# Reading a nanobody interface with ribosomal protein uL24

The starting design is a 126-residue nanobody that rests all three of its binding loops, the CDRs, against strands and loops of bacterial large ribosomal subunit protein uL24. Every structure and outcome here comes from computation, not from measurement.

Target sequence: MKKIRKGDRVVILSGNDKGRSGEVIKVNPGESKALVRGINMVKRHQRQTQKQEAGIISKEAPIHLSNLAIADPKDGKPTRVGFRMNADGGKVRFAKRSGELIDG

Starting design: QVQLQESGGGLVQAGGSLRLSCAASGSTSSFFIMGWYRQAPGKEREFVAGILWSGYADYADSVKGRFTISRDNAKNTVYLQMNSLKPEDTAVYYCAVTEYYRDDPLGRDQSSMDYWGQGTQVTVSS

Predicted structure:
Amino acid sequence: MKKIRKGDRVVILSGNDKGRSGEVIKVNPGESKALVRGINMVKRHQRQTQKQEAGIISKEAPIHLSNLAIADPKDGKPTRVGFRMNADGGKVRFAKRSGELIDG
Amino acid sequence: QVQLQESGGGLVQAGGSLRLSCAASGSTSSFFIMGWYRQAPGKEREFVAGILWSGYADYADSVKGRFTISRDNAKNTVYLQMNSLKPEDTAVYYCAVTEYYRDDPLGRDQSSMDYWGQGTQVTVSS
Repeated sequence: MKKIRKGDRVVILSGNDKGRSGEVIKVNPGESKALVRGINMVKRHQRQTQKQEAGIISKEAPIHLSNLAIADPKDGKPTRVGFRMNADGGKVRFAKRSGELIDG
Repeated sequence: QVQLQESGGGLVQAGGSLRLSCAASGSTSSFFIMGWYRQAPGKEREFVAGILWSGYADYADSVKGRFTISRDNAKNTVYLQMNSLKPEDTAVYYCAVTEYYRDDPLGRDQSSMDYWGQGTQVTVSS
């Protein structure tokens, strides 16, 4: 089961963005990395294309999942993720710290 | 640069209602905590209400049951519905936001907030 998914609110645990939070916009499970909106911003040289001018743009760079934690919906603190079965038989995530549902 | 603009203040009779709004611009994502504070003449600025991105909220004891905080994450906007207003609610009301997790999870300590609005006057006449 994936603990961190697209759309999750996460807190950054280390590095230049430590303490910031943001929404996960993409997860790469094979590399154990994610993109988080507005976090780990880097500048890229953009080559000129038919639709874009050449220049320097700012975009998110991947962050290793070990440097992210789900923000607990109850108070925003970093939490570990648990799984439980809901009434419909589907698995849902919950914040182990507070017991609050993440998926819902 | 993040900028906050409060609106909705004004003059109202005791027992009346007002709804404050505060729109944030200049951010690429929704804020972690958004909140409302107020400062009456001759007093220090004090916490009124705070709300997480998840919708969990907390209130100063003096406003519980009368005020409701809410937010629209897509618009980066926070609201304060103020009902049953009293003369002691007269103050300049400020919105404030942060992108950071802090040990003050609902922003009760104003030092936890990074960006502040200019304030809007609320006056409650008896």

Numbering runs sequentially along each chain. In CDR1, the binder's S30 hydrogen-bonds to target R9. CDR2 lies along the target loop around P73, while CDR3 makes backbone hydrogen bonds with target G19 and S21. Each step makes one or two replacements in the parent sequence, the best design up to that point.

## CDR1 and the aromatic residues of the other loops

The first step is F31I/Y101Q. The binder's F31 only grazes target R9, while Y101, in CDR3, lies against target V11, K77 and P78 and pairs its backbone with G19. Is the variant predicted to hold the target more tightly? Seemingly not; its grip stays similar, and the parent sequence stands.

Q101 keeps all those partners except P78, and the backbone of I31 bonds to target R9. Binder S30 trades its side-chain bond to target R9 for bonds to R20 and S21, and binder E99 loses its bonds to S21. Gains and losses may cancel.

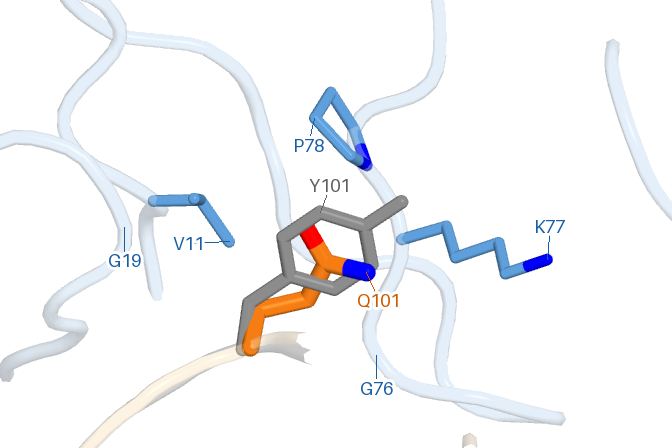
Y101Q near target V11, G19, K77 and P78, with the old side chain gray, the new one orange and target residues blue. Throughout, dashed lines are the polar contacts of just the one model drawn; only those that persist from model to model count as bonds in the text.

T28F/F32L changes two CDR1 residues: T28 brushes target R37 and G38, and F32 rests on target S21 and G76. If you were choosing which to order, should you expect better or worse binding from the variant? Better; predicted binding improves, and both replacements enter the parent sequence.

L32 now leans on target R9, while F28 finds no stable partner. Binder E99 gains packing against target R20, and binder S29 leaves target R37. Leucine may fit the space better than a rigid ring, but this step cannot separate the two replacements.

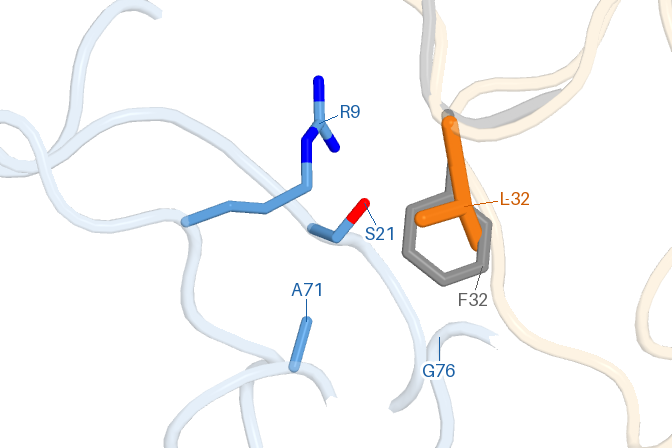
F32L with target R9, S21, A71 and G76.

Now take S29K/W53A. The binder's S29 touches target G38, and W53, in CDR2, spreads across target R9, A71, D72 and P73. Which is predicted to bind more tightly, the variant or the parent sequence? The parent, by a wide margin.

The variant cannot be placed reliably on the target. Losing tryptophan's broad surface is a plausible cause, although the new lysine could contribute.

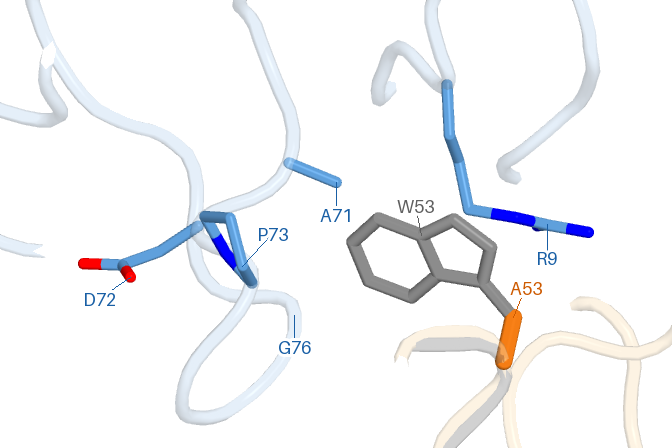
W53A, laid onto the earlier design's pose, with target R9, A71, D72 and P73.

## CDR3 beside target G19 and R20

Y101G removes a side chain that, in this parent, lies against target G76, K77 and P78 while its backbone bonds to G19. Is that favourable or unfavourable for predicted binding? Unfavourable, so tyrosine stays.

G101 hardly reaches target G19, and binder E99 no longer packs against target R20. Glutamine kept the backbone bond earlier, which suggests that a substantial side chain helps hold this stretch in place, whereas glycine leaves it too flexible.

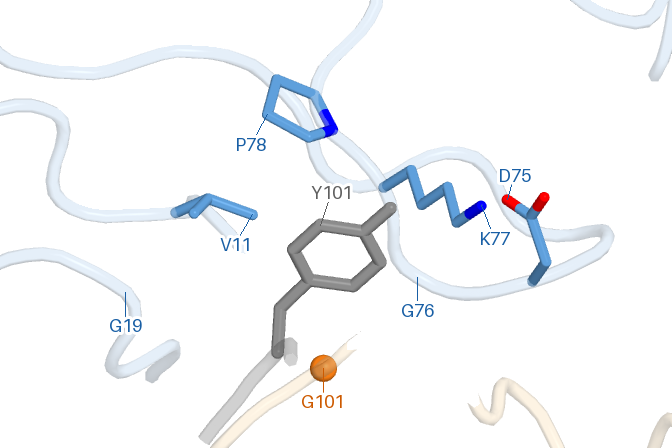
Y101G with target G19, G76, K77 and P78.

Next door, Y100L replaces a ring that covers target G19 and R20. Would you expect tighter or looser binding than with the parent sequence? Far looser, according to the prediction, and the replacement is dropped.

L100 touches the same two residues, although packing is lost between binder Y56 and target E100, and between binder E99 and target R20. A flat ring may suit a glycine and an arginine better than a branched chain does, but the contacts do not fully explain so large a drop.

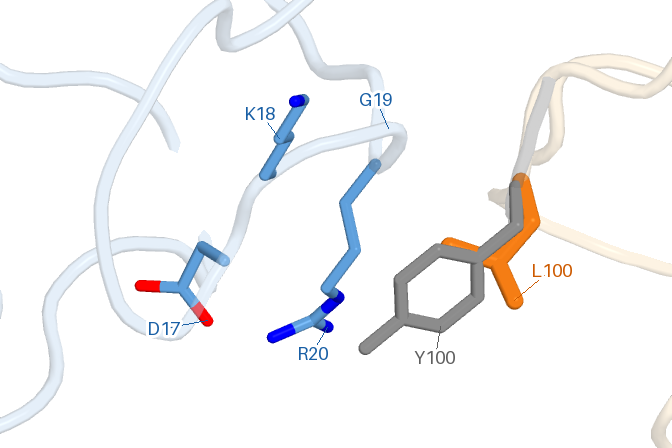
Y100L with target D17, K18, G19 and R20.

## CDR2 on the target loop and CDR1 by target R9

Y56R alters a CDR2 tyrosine that meets target P73, K74 and E100 and hydrogen-bonds to that glutamate. Does the modelled variant hold on more tightly? Seemingly yes, and R56 is carried forward.

The arginine lies along target K74 and bonds to its backbone. A long, positive side chain may suit a region that offers backbone oxygens and nearby acidic groups, even though it touches fewer residues.

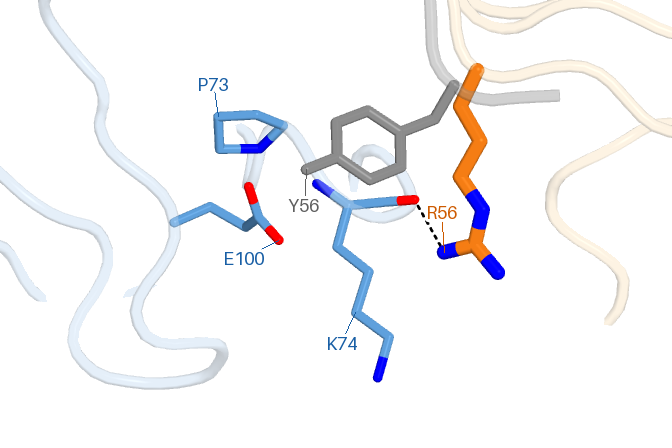
Y56R with target P73, K74 and E100.

L32F restores the original CDR1 residue where leucine now sits against target R9 and G76. Before ordering it, would you predict better or worse binding? Much worse; computed binding drops sharply, and leucine stays.

No dependable pose emerges. This single replacement shows that the predictions prefer leucine here, perhaps because the ring crowds the site. The starting design accommodated phenylalanine, so the penalty probably depends on the replacements made since.

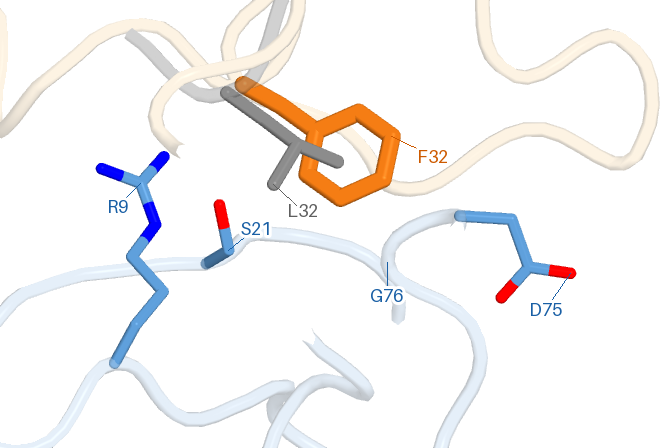
L32F with target R9, S21, D75 and G76.

Consider S30N/R102S. The binder's S30 bonds to target R9 through both backbone and side chain, while R102, in CDR3, only skims target K77. Between variant and parent sequence, which should bind more tightly? The parent does in the prediction, and it is kept.

N30 retains the backbone bond but turns its side chain to target E23. S102 remains marginal, and binder D103 gains a salt bridge with target K77. Losing serine's bond to R9 may matter, but the first step lost it without a net penalty, and neither replacement is tested alone.

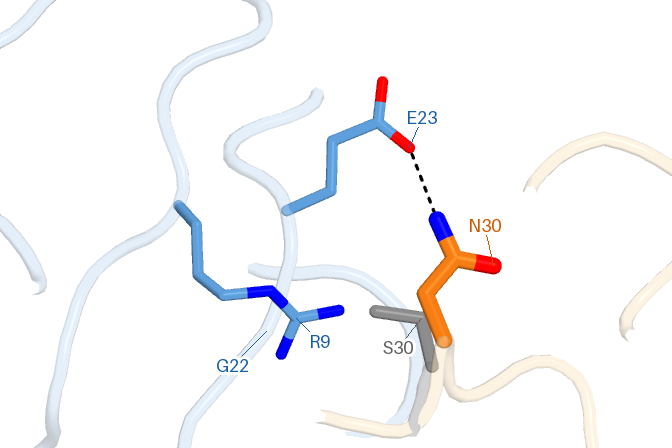
S30N with target R9, G22 and E23.

L52G strips away a CDR2 side chain that rests on target D75. Does the prediction count this as favourable or unfavourable? Strongly unfavourable, so L52 remains.

The variant has no trustworthy placement. Leucine probably supports the fit against the target loop, and glycine may both leave a gap and loosen CDR2 beside W53.

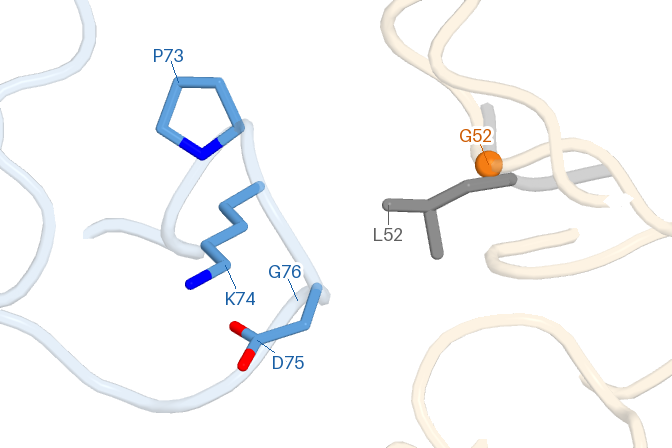
L52G with target P73, K74, D75 and G76.

R56K swaps one positive residue for another where arginine contacts target K74 and bonds to its backbone. Can you tell whether predicted binding becomes tighter or looser? Neither; it is about as good, and the parent sequence keeps R56.

K56 still lies against target K74 and forms a salt bridge with target E100 in place of the backbone bond. Length and positive charge may matter more here than any particular bond.

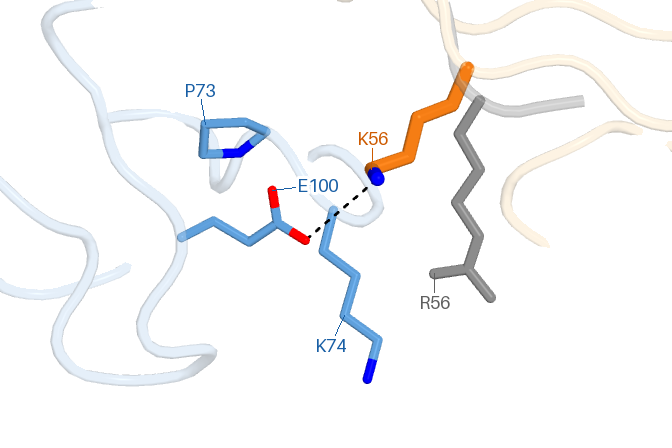
R56K with target P73, K74 and E100.

## CDR3 facing target R20 and S21

Y100D puts an acid in place of the ring lying over target G19 and R20. Is this variant expected to grip more tightly? Seemingly not; its predicted grip loosens greatly, and tyrosine is retained.

The model finds no convincing pose, despite the prospect of pairing aspartate with arginine. Together with the leucine result, this suggests that the position needs tyrosine's size and shape.

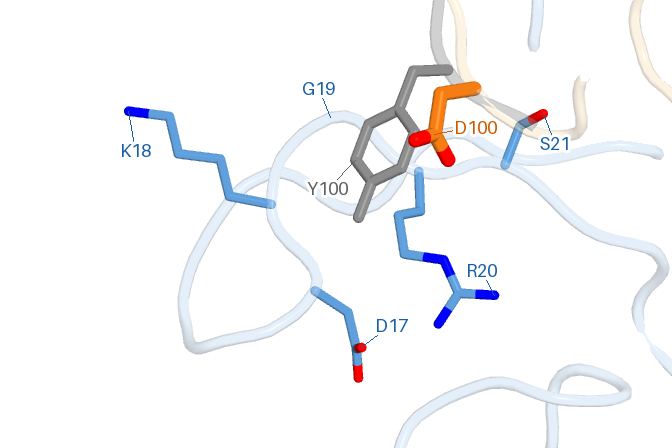
Y100D with target K18, G19, R20 and S21.

E99H replaces a glutamate that packs against target R20, forms a salt bridge with it and makes backbone bonds to target S21. As a candidate to order, does it look better or worse than the parent sequence? Better; predicted binding improves, and H99 is adopted.

Histidine keeps the packing and backbone bonds and hydrogen-bonds to target R20. Over in CDR1, F28 now settles against target G38 and M41. The gain may come from a small reseating of the binder, so a salt bridge is not automatically the best way to meet an arginine.

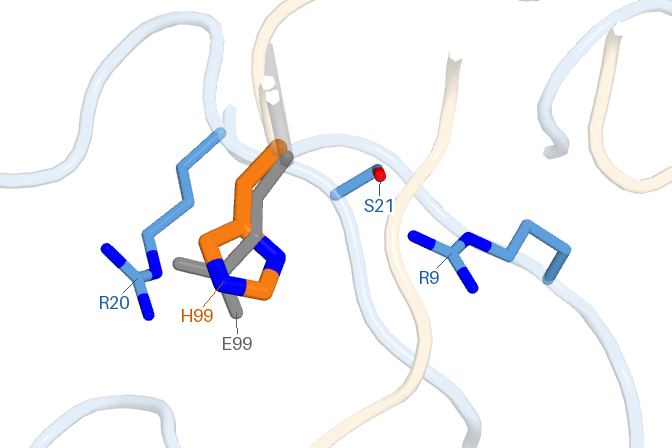
E99H with target R9, R20 and S21.

## Around target D75 and along CDR1

L52N/P105Q makes polar replacements in CDR2 and CDR3, at two residues that both press on target D75. Which has the tighter computed binding, variant or parent sequence? The parent, by far.

The variant's position on the target becomes uncertain. Although D75 is charged, its neighbours on the binder seem to need close nonpolar packing. That agrees with L52G, though the loss cannot be divided between these two replacements.

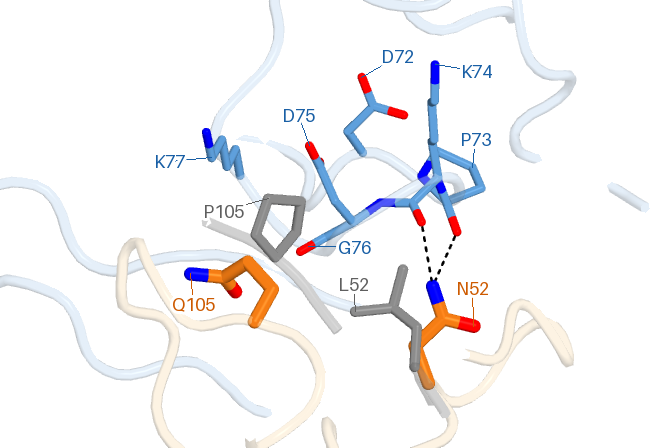
L52N/P105Q with the target loop from D72 to K77.

In L32N/P105R, the outgoing leucine touches target R9, S21 and G76, and the proline touches target D75. Is the pair favourable or unfavourable for modelled binding? Very unfavourable, and neither is kept.

N32 makes only glancing contact with leucine's former partners, and R105 finds no lasting partner despite its positive charge. Binder W53 loses target D72, and binder H99 loses its hydrogen bond to target R20. Poorer packing and the loss of proline's stiffness could both contribute.

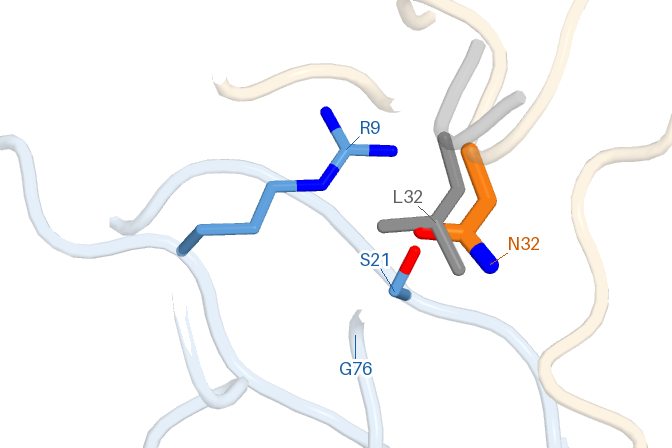
L32N with target R9, S21 and G76.

F28Y/H99V changes the ring resting on target G38 and M41, along with the histidine bonded to target R20 and S21. Would you say it binds more tightly or more loosely in the prediction? More loosely, so the parent sequence is unchanged.

Y28 scarcely meets target G38, and V99 keeps its packing and backbone bonds but cannot offer R20 a side-chain hydrogen bond. Binder S29 loses target R37, while binder D103 gains a salt bridge with target K77. Weaker CDR1 packing, the missing bond or both may explain the decline.

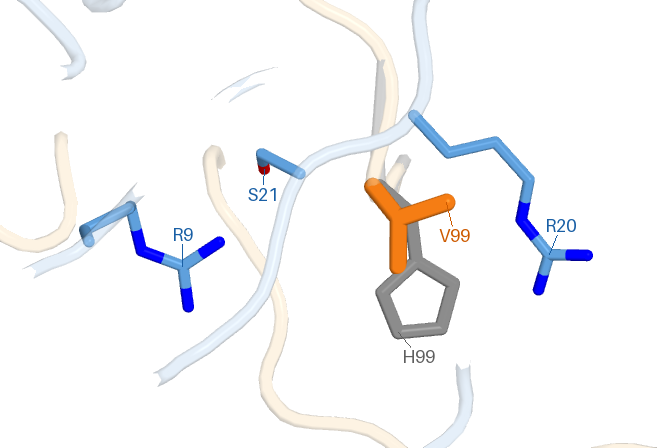
H99V with target R9, R20 and S21.

L32Q places an amide where leucine nestles among target R9, S21 and G76. Is its hold predicted to be tighter? Seemingly not; its grip loosens, and L32 stays.

Q32 hydrogen-bonds to target R9, S21 and the backbone of G76, yet binder W53 again loses target D72, and binder H99 its bond to target R20. The new bonds may not repay the cost of taking a polar group out of water and disturbing other contacts.

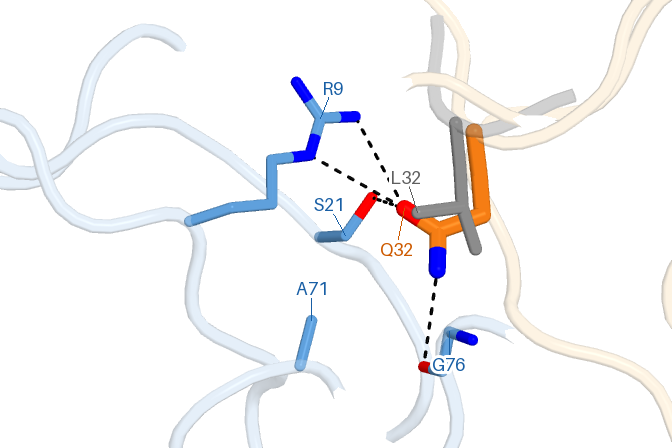
L32Q with target R9, S21, A71 and G76.

## The interface as a whole

The best design carries T28F/F32L/Y56R/E99H. It is predicted to bind far better than the starting design, with a confidently modelled interface.

Final design: QVQLQESGGGLVQAGGSLRLSCAASGSFSSFLIMGWYRQAPGKEREFVAGILWSGRADYADSVKGRFTISRDNAKNTVYLQMNSLKPEDTAVYYCAVTHYYRDDPLGRDQSSMDYWGQGTQVTVSS

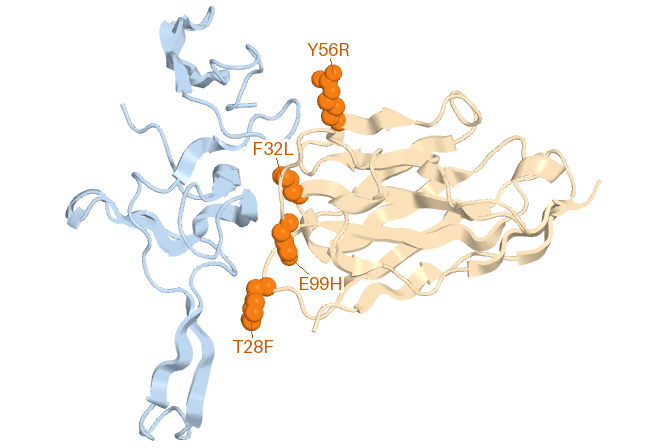
The whole final complex, with the target pale blue, the binder pale orange and the side chains that differ from the start as orange spheres.

Along the target's G19 to S21 strand, the predictions favor backbone pairing with CDR3, supported by histidine at binder position 99, tyrosine at 100 and a substantial side chain at 101. Between target R9, S21 and G76, they favor leucine at binder position 32 over a larger ring or a polar amide. Nearby, the best design keeps S30 bonded to target R9 and F28 against target G38 and M41, although neither is tested alone.

On the target's D72 to K77 loop, the predictions favor packing by binder L52 and, on the evidence of paired replacements, W53 and P105, with arginine or lysine at binder position 56. They argue against glycine at binder positions 52 and 101, against leucine or aspartate at 100, and against giving up snug packing merely to offer this target an opposite charge or another hydrogen bond.